Side-chain replacements in a nanobody against a bacterial HMA domain

The target is a bacterial HMA domain-containing protein, or one domain of it: MMAKTHLKIEGMTCQHCVSHVTEALEAVPGVTSAKVNLKKGEAVVKSEDTSLEQLSAAVSSAGYQVV

The starting binder is a 126-residue nanobody: QVQLVESGGALVQPGGSLRLSCAASGFDISFYVMRWYRQAPGKEREWVAAIGRLFSIRTYEDSVKGRFTISRDDARNTVYLQMNSLKPEDTAVYYCAALRSTRYADYDDDDPKEHWGQGTQVTVSS

Modelled complex:
């Protein structure tokens, strides 16, 4: 089952930040799309069988915080 | 024409090693997250490993961690899966896939592009 998850992410201030978060989310198993909006501080993740915990952990490993 | 072609699948004994290759043509893998999947007889296709494009962030399914290594060579437009300590449970057709990375999108934009290979058979027999 495909799901869209909306994440609010604190600390993204530049395109490098966005690229790092995007790559971290795309590396999570089951993620098919990760679209990050710098100005809104949000990411929309499309995935199958992926938990919010997995997505939050990926964002944390990239150095940012899901709020 | 866009193509992904897997190779390197073989019959091996338990504990053996194989290196799978995935050669891409018709597109540049440097813009893509590259992934390996596998499908055992009678089972659904499962994700095995992924490697990112910019920072080479690598992730693995739990059962292959420490045994499999994904890598990429963007100059050769090729992705690899090094498989060590193979078990009978690893028997499957292995597929390479490319998912175009997007950084900036309105979260209403649902248009990712995926490319898939045709698979290479790995058999681990006791």
């Amino acid at each position: 089952m495909m799901a869209k998850t909306h994440l609010k992410i604190e600390g993204m201030t530049c395109q490098h930040c966005v690229s790092h978060v995007t790559e971290a989310l795309e590396a999570v198993p089951g993620v098919t799309s990760a679209k990050v909006n710098l100005k809104k501080g949000e990411a929309v993740v499309k995935s199958e069988d992926t938990s919010l915990e997995q997505l939050s952990a990926a964002v944390s490993s990239a150095g940012y915080q899901v709020v | 024409q866009v193509q992904l072609v897997e190779s390197g699948g073989a019959l091996v004994q338990p504990g053996g090693s194989l290196r799978l290759s995935c050669a891409a043509s018709g597109f540049d893998i440097s813009f893509y997250v590259m992934r390996w999947y596998r499908q055992a007889p009678g089972k659904e296709r499962e994700w095995v490993a992924a490697i990112g494009r910019l920072f080479s962030i690598r992730t693995y399914e739990d059962s292959v961690k420490g045994r499999f290594t994904i890598s990429r060579d963007d100059a050769r437009n090729t992705v690899y899966l090094q498989m060590n300590s193979l078990k009978p449970e690893d028997t499957a057709v292995y597929y390479c896939a490319a998912l175009r990375s997007t950084r900036y999108a309105d979260y209403d934009d649902d248009d990712p592009k995926e490319h898939w290979g045709q698979g290479t058979q790995v058999t681990v027999s006791s």

The site spans a target helix bearing the acidic E23 and E26, a loop containing P29 and V31, and strands bearing the basic K35 and K46. Numbering runs sequentially along each chain, without an antibody scheme. All structures and binding outcomes here are computed, and none is measured. The starting design, which the model cannot place reliably on the target, is our first lead.

1. Q: Is R53→S harmful or helpful? A: Helpful, the model predicts. The binder now settles into a defined pose, with S53 in CDR2 making a backbone hydrogen bond to target E23. Arginine may fit poorly here despite its complementary charge. This variant becomes the current lead.

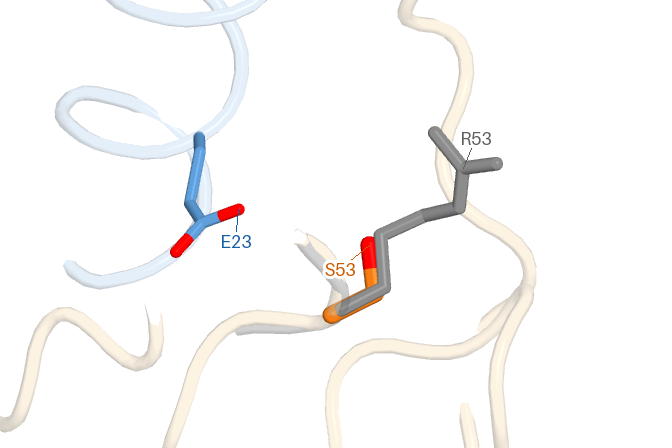
R53→S beside target E23, with the old side chain in gray, the new one in orange and target residues in blue. The close-ups each come from a single predicted structure, whose polar contacts are dashed; some don't hold up in repeat predictions, and the text doesn't count them.

2. Q: Can the R100→I variant out-bind the current lead? A: No, it is predicted to fall short. In CDR3, R100 only grazes target E26, and isoleucine makes no lasting contact. The cost may be indirect: binder R103 leaves target T22, although binder A50 gains contact with target A27. The lead stands.

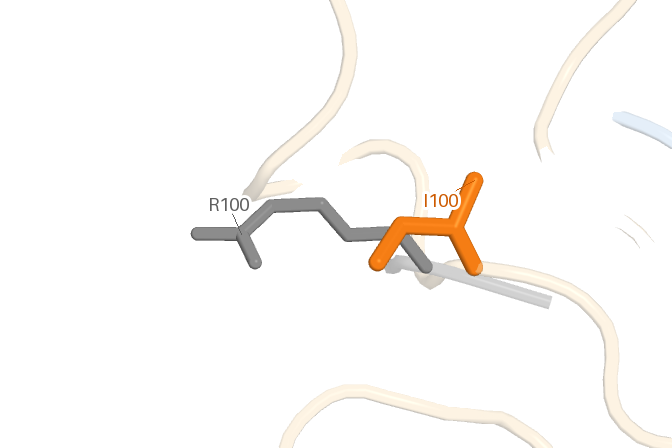
R100→I, with no target residue near enough to draw.

3. Q: What is the net effect of S53→R with D111→Y? A: A large loss in predicted binding. No reliable pose remains. Arginine returns to position 53, while CDR3 loses the aspartate that formed salt bridges with target K35 and K46. Either replacement could be responsible, and neither is kept.

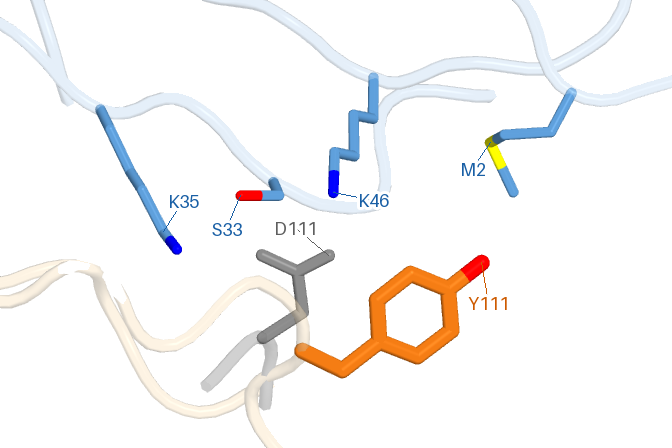
D111→Y near target S33, K35 and K46, with the variant laid onto the earlier design's pose.

4. Q: What happens when the binder carries V33→Y and D111→Q? A: Modelled binding deteriorates sharply. The pose becomes uncertain. V33 in CDR1 rested against target E26, where tyrosine may be too large, and glutamine lacks the charge behind D111's salt bridges. The effects cannot be separated, and both replacements are dropped.

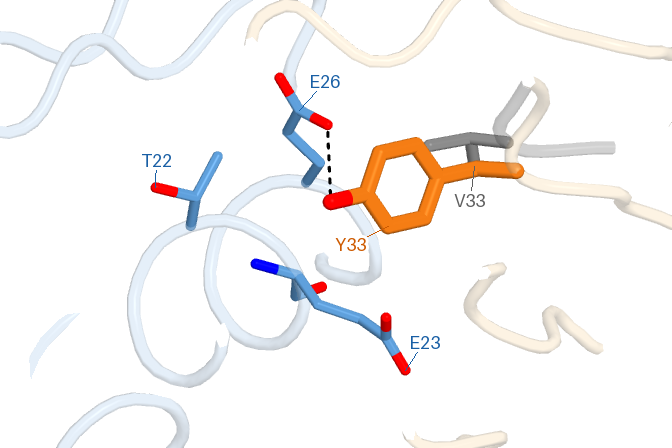
V33→Y beside target T22, E23 and E26.

5. Q: Should the variant with F55→Y and T102→S bind worse than the current lead? A: No, it is expected to bind about the same. Tyrosine keeps a ring against target S19, H20 and E23, though it loses H16. Serine preserves threonine's hydrogen bonds to target E26 and the A34 backbone. These conservative replacements seem tolerated, but the lead is unchanged.

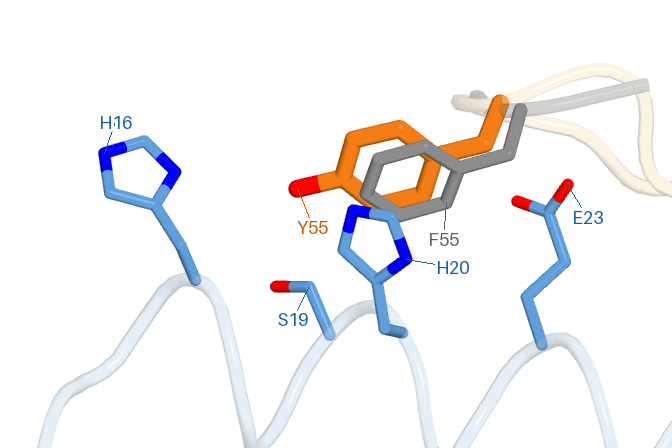
F55→Y beside target H16, S19, H20 and E23.

6. Q: Would the G52→E variant bind less well than the current lead? A: Yes, far less well in the model. G52 in CDR2 just brushes target E23, and with glutamate there, no dependable pose emerges. A long acidic side chain probably crowds the helix or repels E23. Glycine stays.

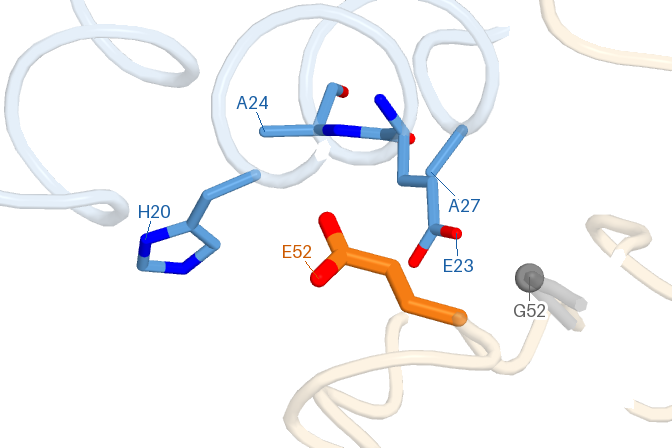
G52→E near target H20, E23, A24 and A27.

7. Q: Is F55→K with D109→W harmful or helpful? A: Very harmful, by prediction. The model can no longer place the binder with confidence. Lysine removes the ring that lay along the target helix, and tryptophan adds bulk where D109 made a backbone hydrogen bond to target K35. Either could matter, and the pair is discarded.

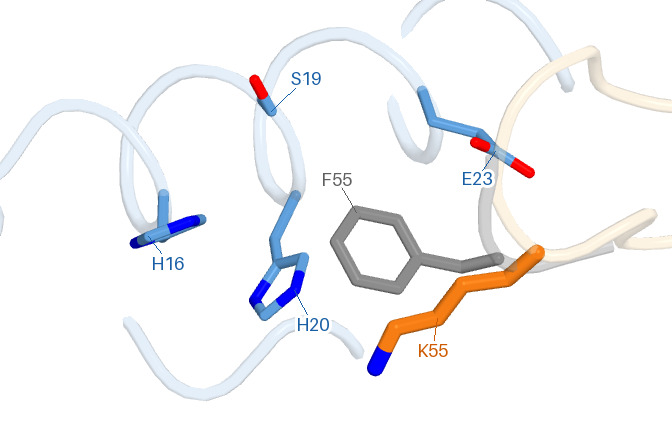
F55→K beside target H16, S19, H20 and E23.

8. Q: Can the variant with S53→Y and Y107→S out-bind the current lead? A: No, the computed result is a tie. Y53 trades serine's backbone bond for packing against target E23 and a hydrogen bond to E26. In CDR3, S107 gives up tyrosine's contacts with target K35, N37, E42 and V44. A gain may offset a loss, and the lead holds.

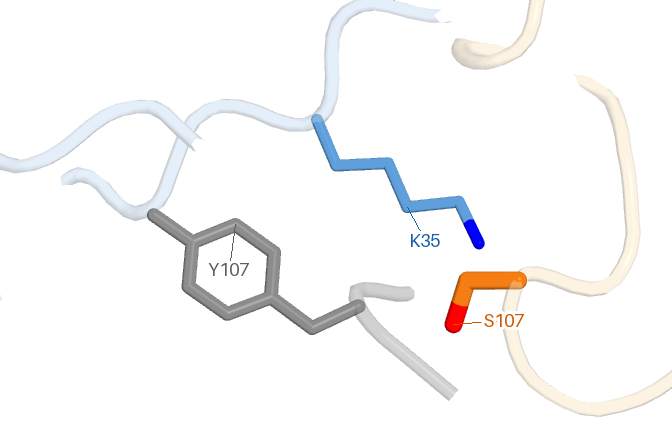
Y107→S near target K35, with the old binder laid onto the new pose.

9. Q: What is the net effect of R35→A with L99→Q? A: A heavy loss in modelled binding. R35 in CDR1 hydrogen-bonded to the target backbone at E26 and V31, and L99 in CDR3 leaned on target T32. The variant has no trustworthy pose and is dropped. Alanine cannot supply those bonds, a plausible cause, though glutamine may contribute.

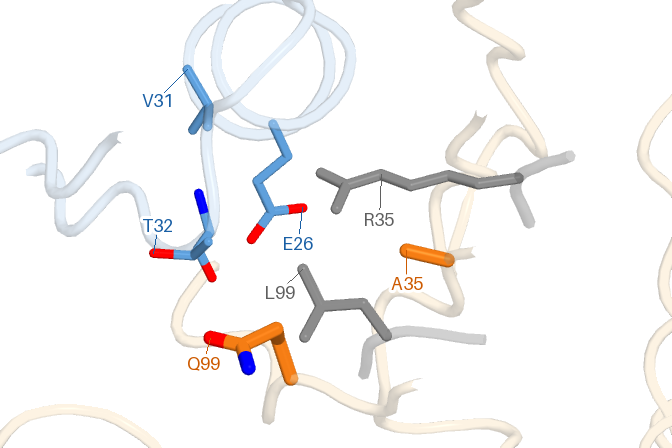
L99→Q and R35→A near target E26, V31 and T32.

10. Q: What happens when the binder carries S53→Y and L99→R? A: Predicted binding improves. Y53 replaces serine's backbone bond with packing against target E23 and E26 and a hydrogen bond to E26. R99 touches target T32, as leucine did. Elsewhere, binder D110 gains salt bridges to target K35 and K46, while binder D111 loses its bridge to K46. Neither replacement earns sole credit, and both enter the current lead.

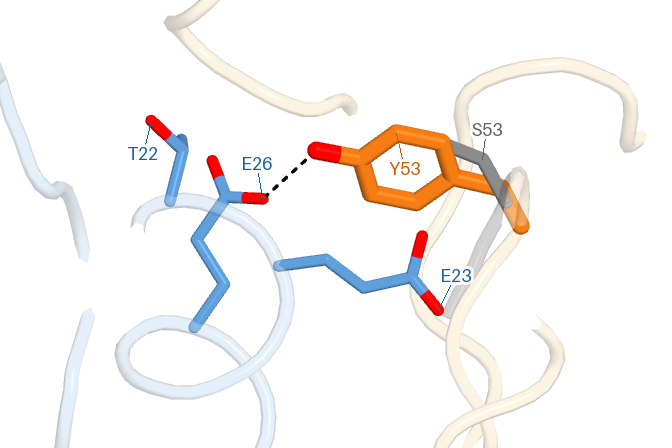
S53→Y beside target T22, E23 and E26.

11. Q: Should the T102→M variant bind worse than the current lead? A: No, about the same, the model suggests. Methionine keeps the backbone hydrogen bond to target E26 and exchanges the bond to target A34 for broader packing along S33, A34 and K35. The trade appears even, and threonine stays.

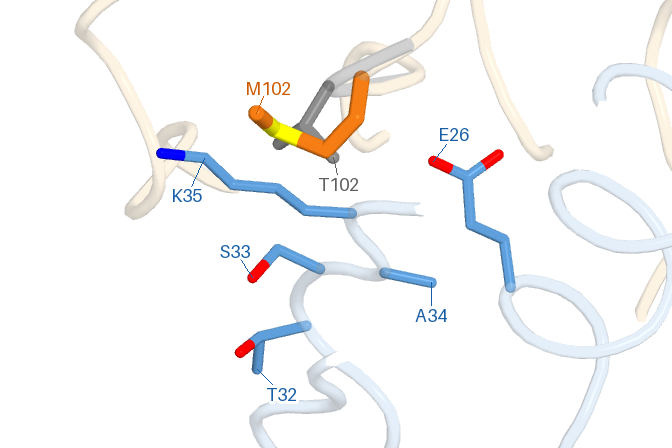
T102→M among target E26, T32, S33, A34 and K35.

12. Q: Would the G52→T variant bind less well than the current lead? A: No, it is predicted to bind better. Where glycine hardly reached the target, threonine hydrogen-bonds to E23 and nestles against E23 and A27. Binder S56 and I57 lose their backbone bonds to E23, but a small, neutral side chain seems to fill this space as glutamate could not. T52 joins the lead.

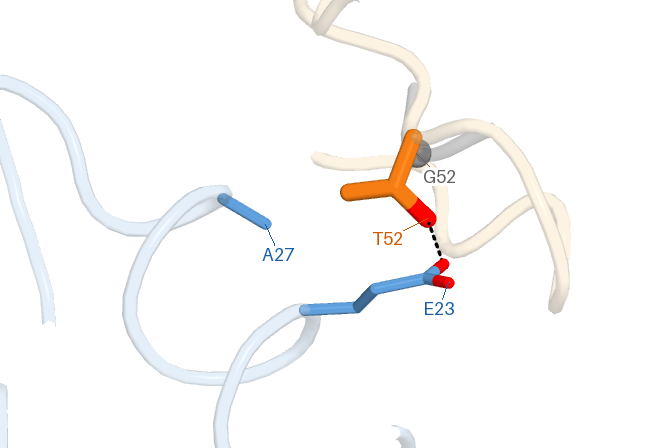
G52→T beside target E23 and A27.

13. Q: Is F55→I harmful or helpful? A: Harmful, according to the model. Isoleucine retains the contacts with target H20 and E23 but no longer reaches H16 or S19. Since tyrosine was tolerated, this stretch of helix probably prefers a broad aromatic ring. Phenylalanine stays.

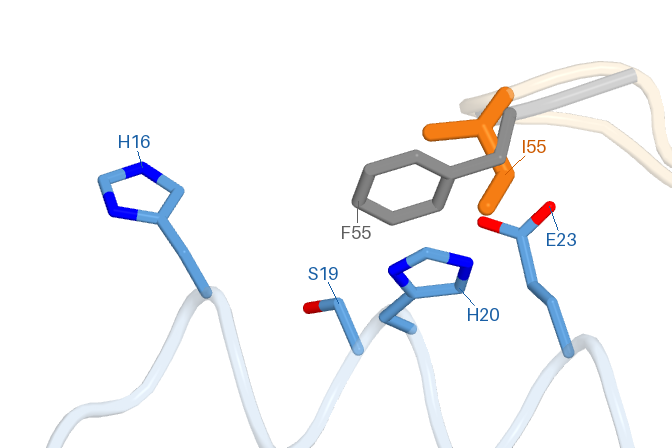
F55→I beside target H16, S19, H20 and E23.

14. Q: Can the variant with Y53→S and Y107→Q out-bind the current lead? A: Yes, it is predicted to. Serine gives up tyrosine's packing and its bond to target E26, and hydrogen-bonds to E23 instead. Y107 has no stable contact in the lead, whereas glutamine bonds to the backbone of target K35. Binder R103 also gains a salt bridge to target E23. Both replacements pass into the current lead.

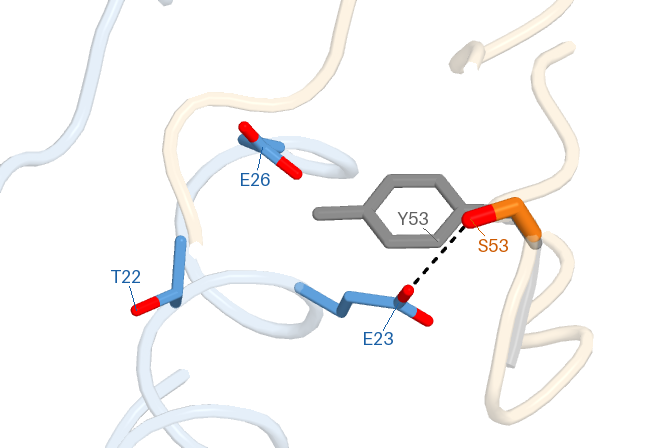
Y53→S beside target T22, E23 and E26.

15. Q: What is the net effect of Q107→M? A: A net loss in computed binding. Methionine touches target V44 but forfeits the hydrogen bond to the K35 backbone. The salt bridges from binder R103 to target E23 and binder D111 to target K35 also vanish. Glutamine's amide may help position CDR3, and it is retained.

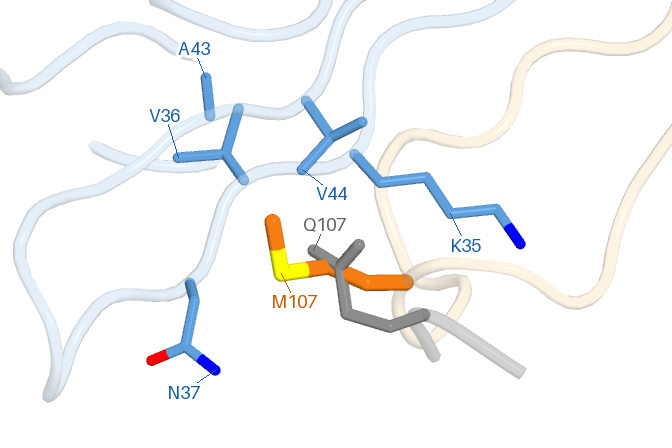
Q107→M near target K35, V36, N37, A43 and V44.

16. Q: What happens when the binder carries R99→Y and D106→E? A: Predicted binding deteriorates greatly. Y99 only skims target T32, where arginine packed, and E106 loses aspartate's faint contact with target K35. Binder Q107 and D111 also lose their bonds to K35, suggesting a wider disturbance of CDR3 by one or both replacements. Neither is kept.

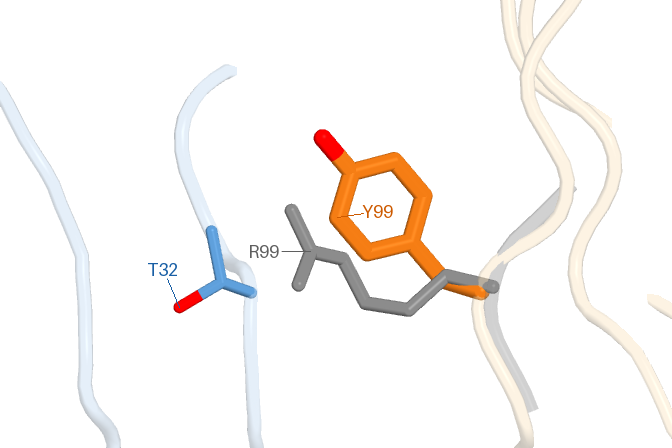
R99→Y beside target T32.

17. Q: Should the S101→F variant bind worse than the current lead? A: Yes, it is expected to bind far worse. Serine's hydrogen bond to target E26 gives way to a nonpolar ring against E23 and E26. Binder S53 and R103 lose their polar links to E23, so the ring probably disrupts its neighbours too. Serine stays.

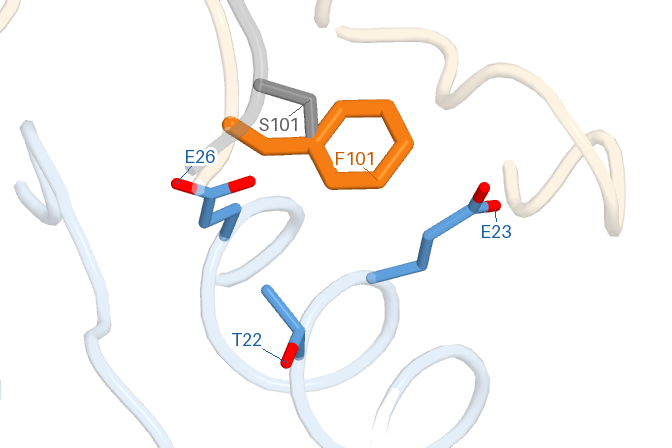
S101→F beside target T22, E23 and E26.

The best design overall is variant 14, which carries G52→T, R53→S, L99→R and Y107→Q and is predicted to bind far better than the start: QVQLVESGGALVQPGGSLRLSCAASGFDISFYVMRWYRQAPGKEREWVAAITSLFSIRTYEDSVKGRFTISRDDARNTVYLQMNSLKPEDTAVYYCAARRSTRYADQDDDDPKEHWGQGTQVTVSS

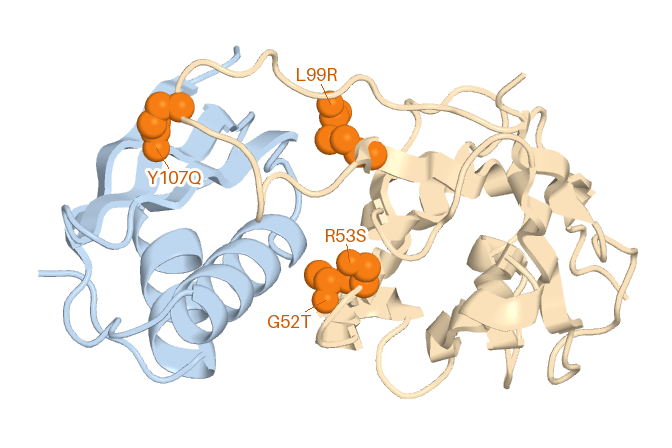
The final complex, with the target in pale blue, the binder in pale orange and side chains that differ from the start as orange spheres.

What does this target want from a binder? At its acidic E23 and E26, the predictions favor small hydrogen-bonding side chains, namely binder T52, S53 and S101, supported by a salt bridge from R103. Position 53 also accepts tyrosine, and 102 tolerates serine or methionine in place of threonine. Farther along the target helix, near H16 and H20, they favor an aromatic ring at binder position 55.

On the target's strands, the predictions favor binder Q107 for the K35 backbone and an acidic D111 facing target K35 and K46. Binder R99 rests on target T32, binder V33 on target E26, and binder R35 holds the target backbone at E26 and V31. The case for binder positions 33, 35, 99 and 111 is less certain, because each was changed only alongside another.

The modelled outcomes argue against glutamate at binder position 52, arginine at 53, losing the ring at 55, isoleucine at 100, a bulky ring at 101 and methionine at 107. At those last two positions, new nonpolar contact does not appear to repay the hydrogen bonds and salt bridges it displaces.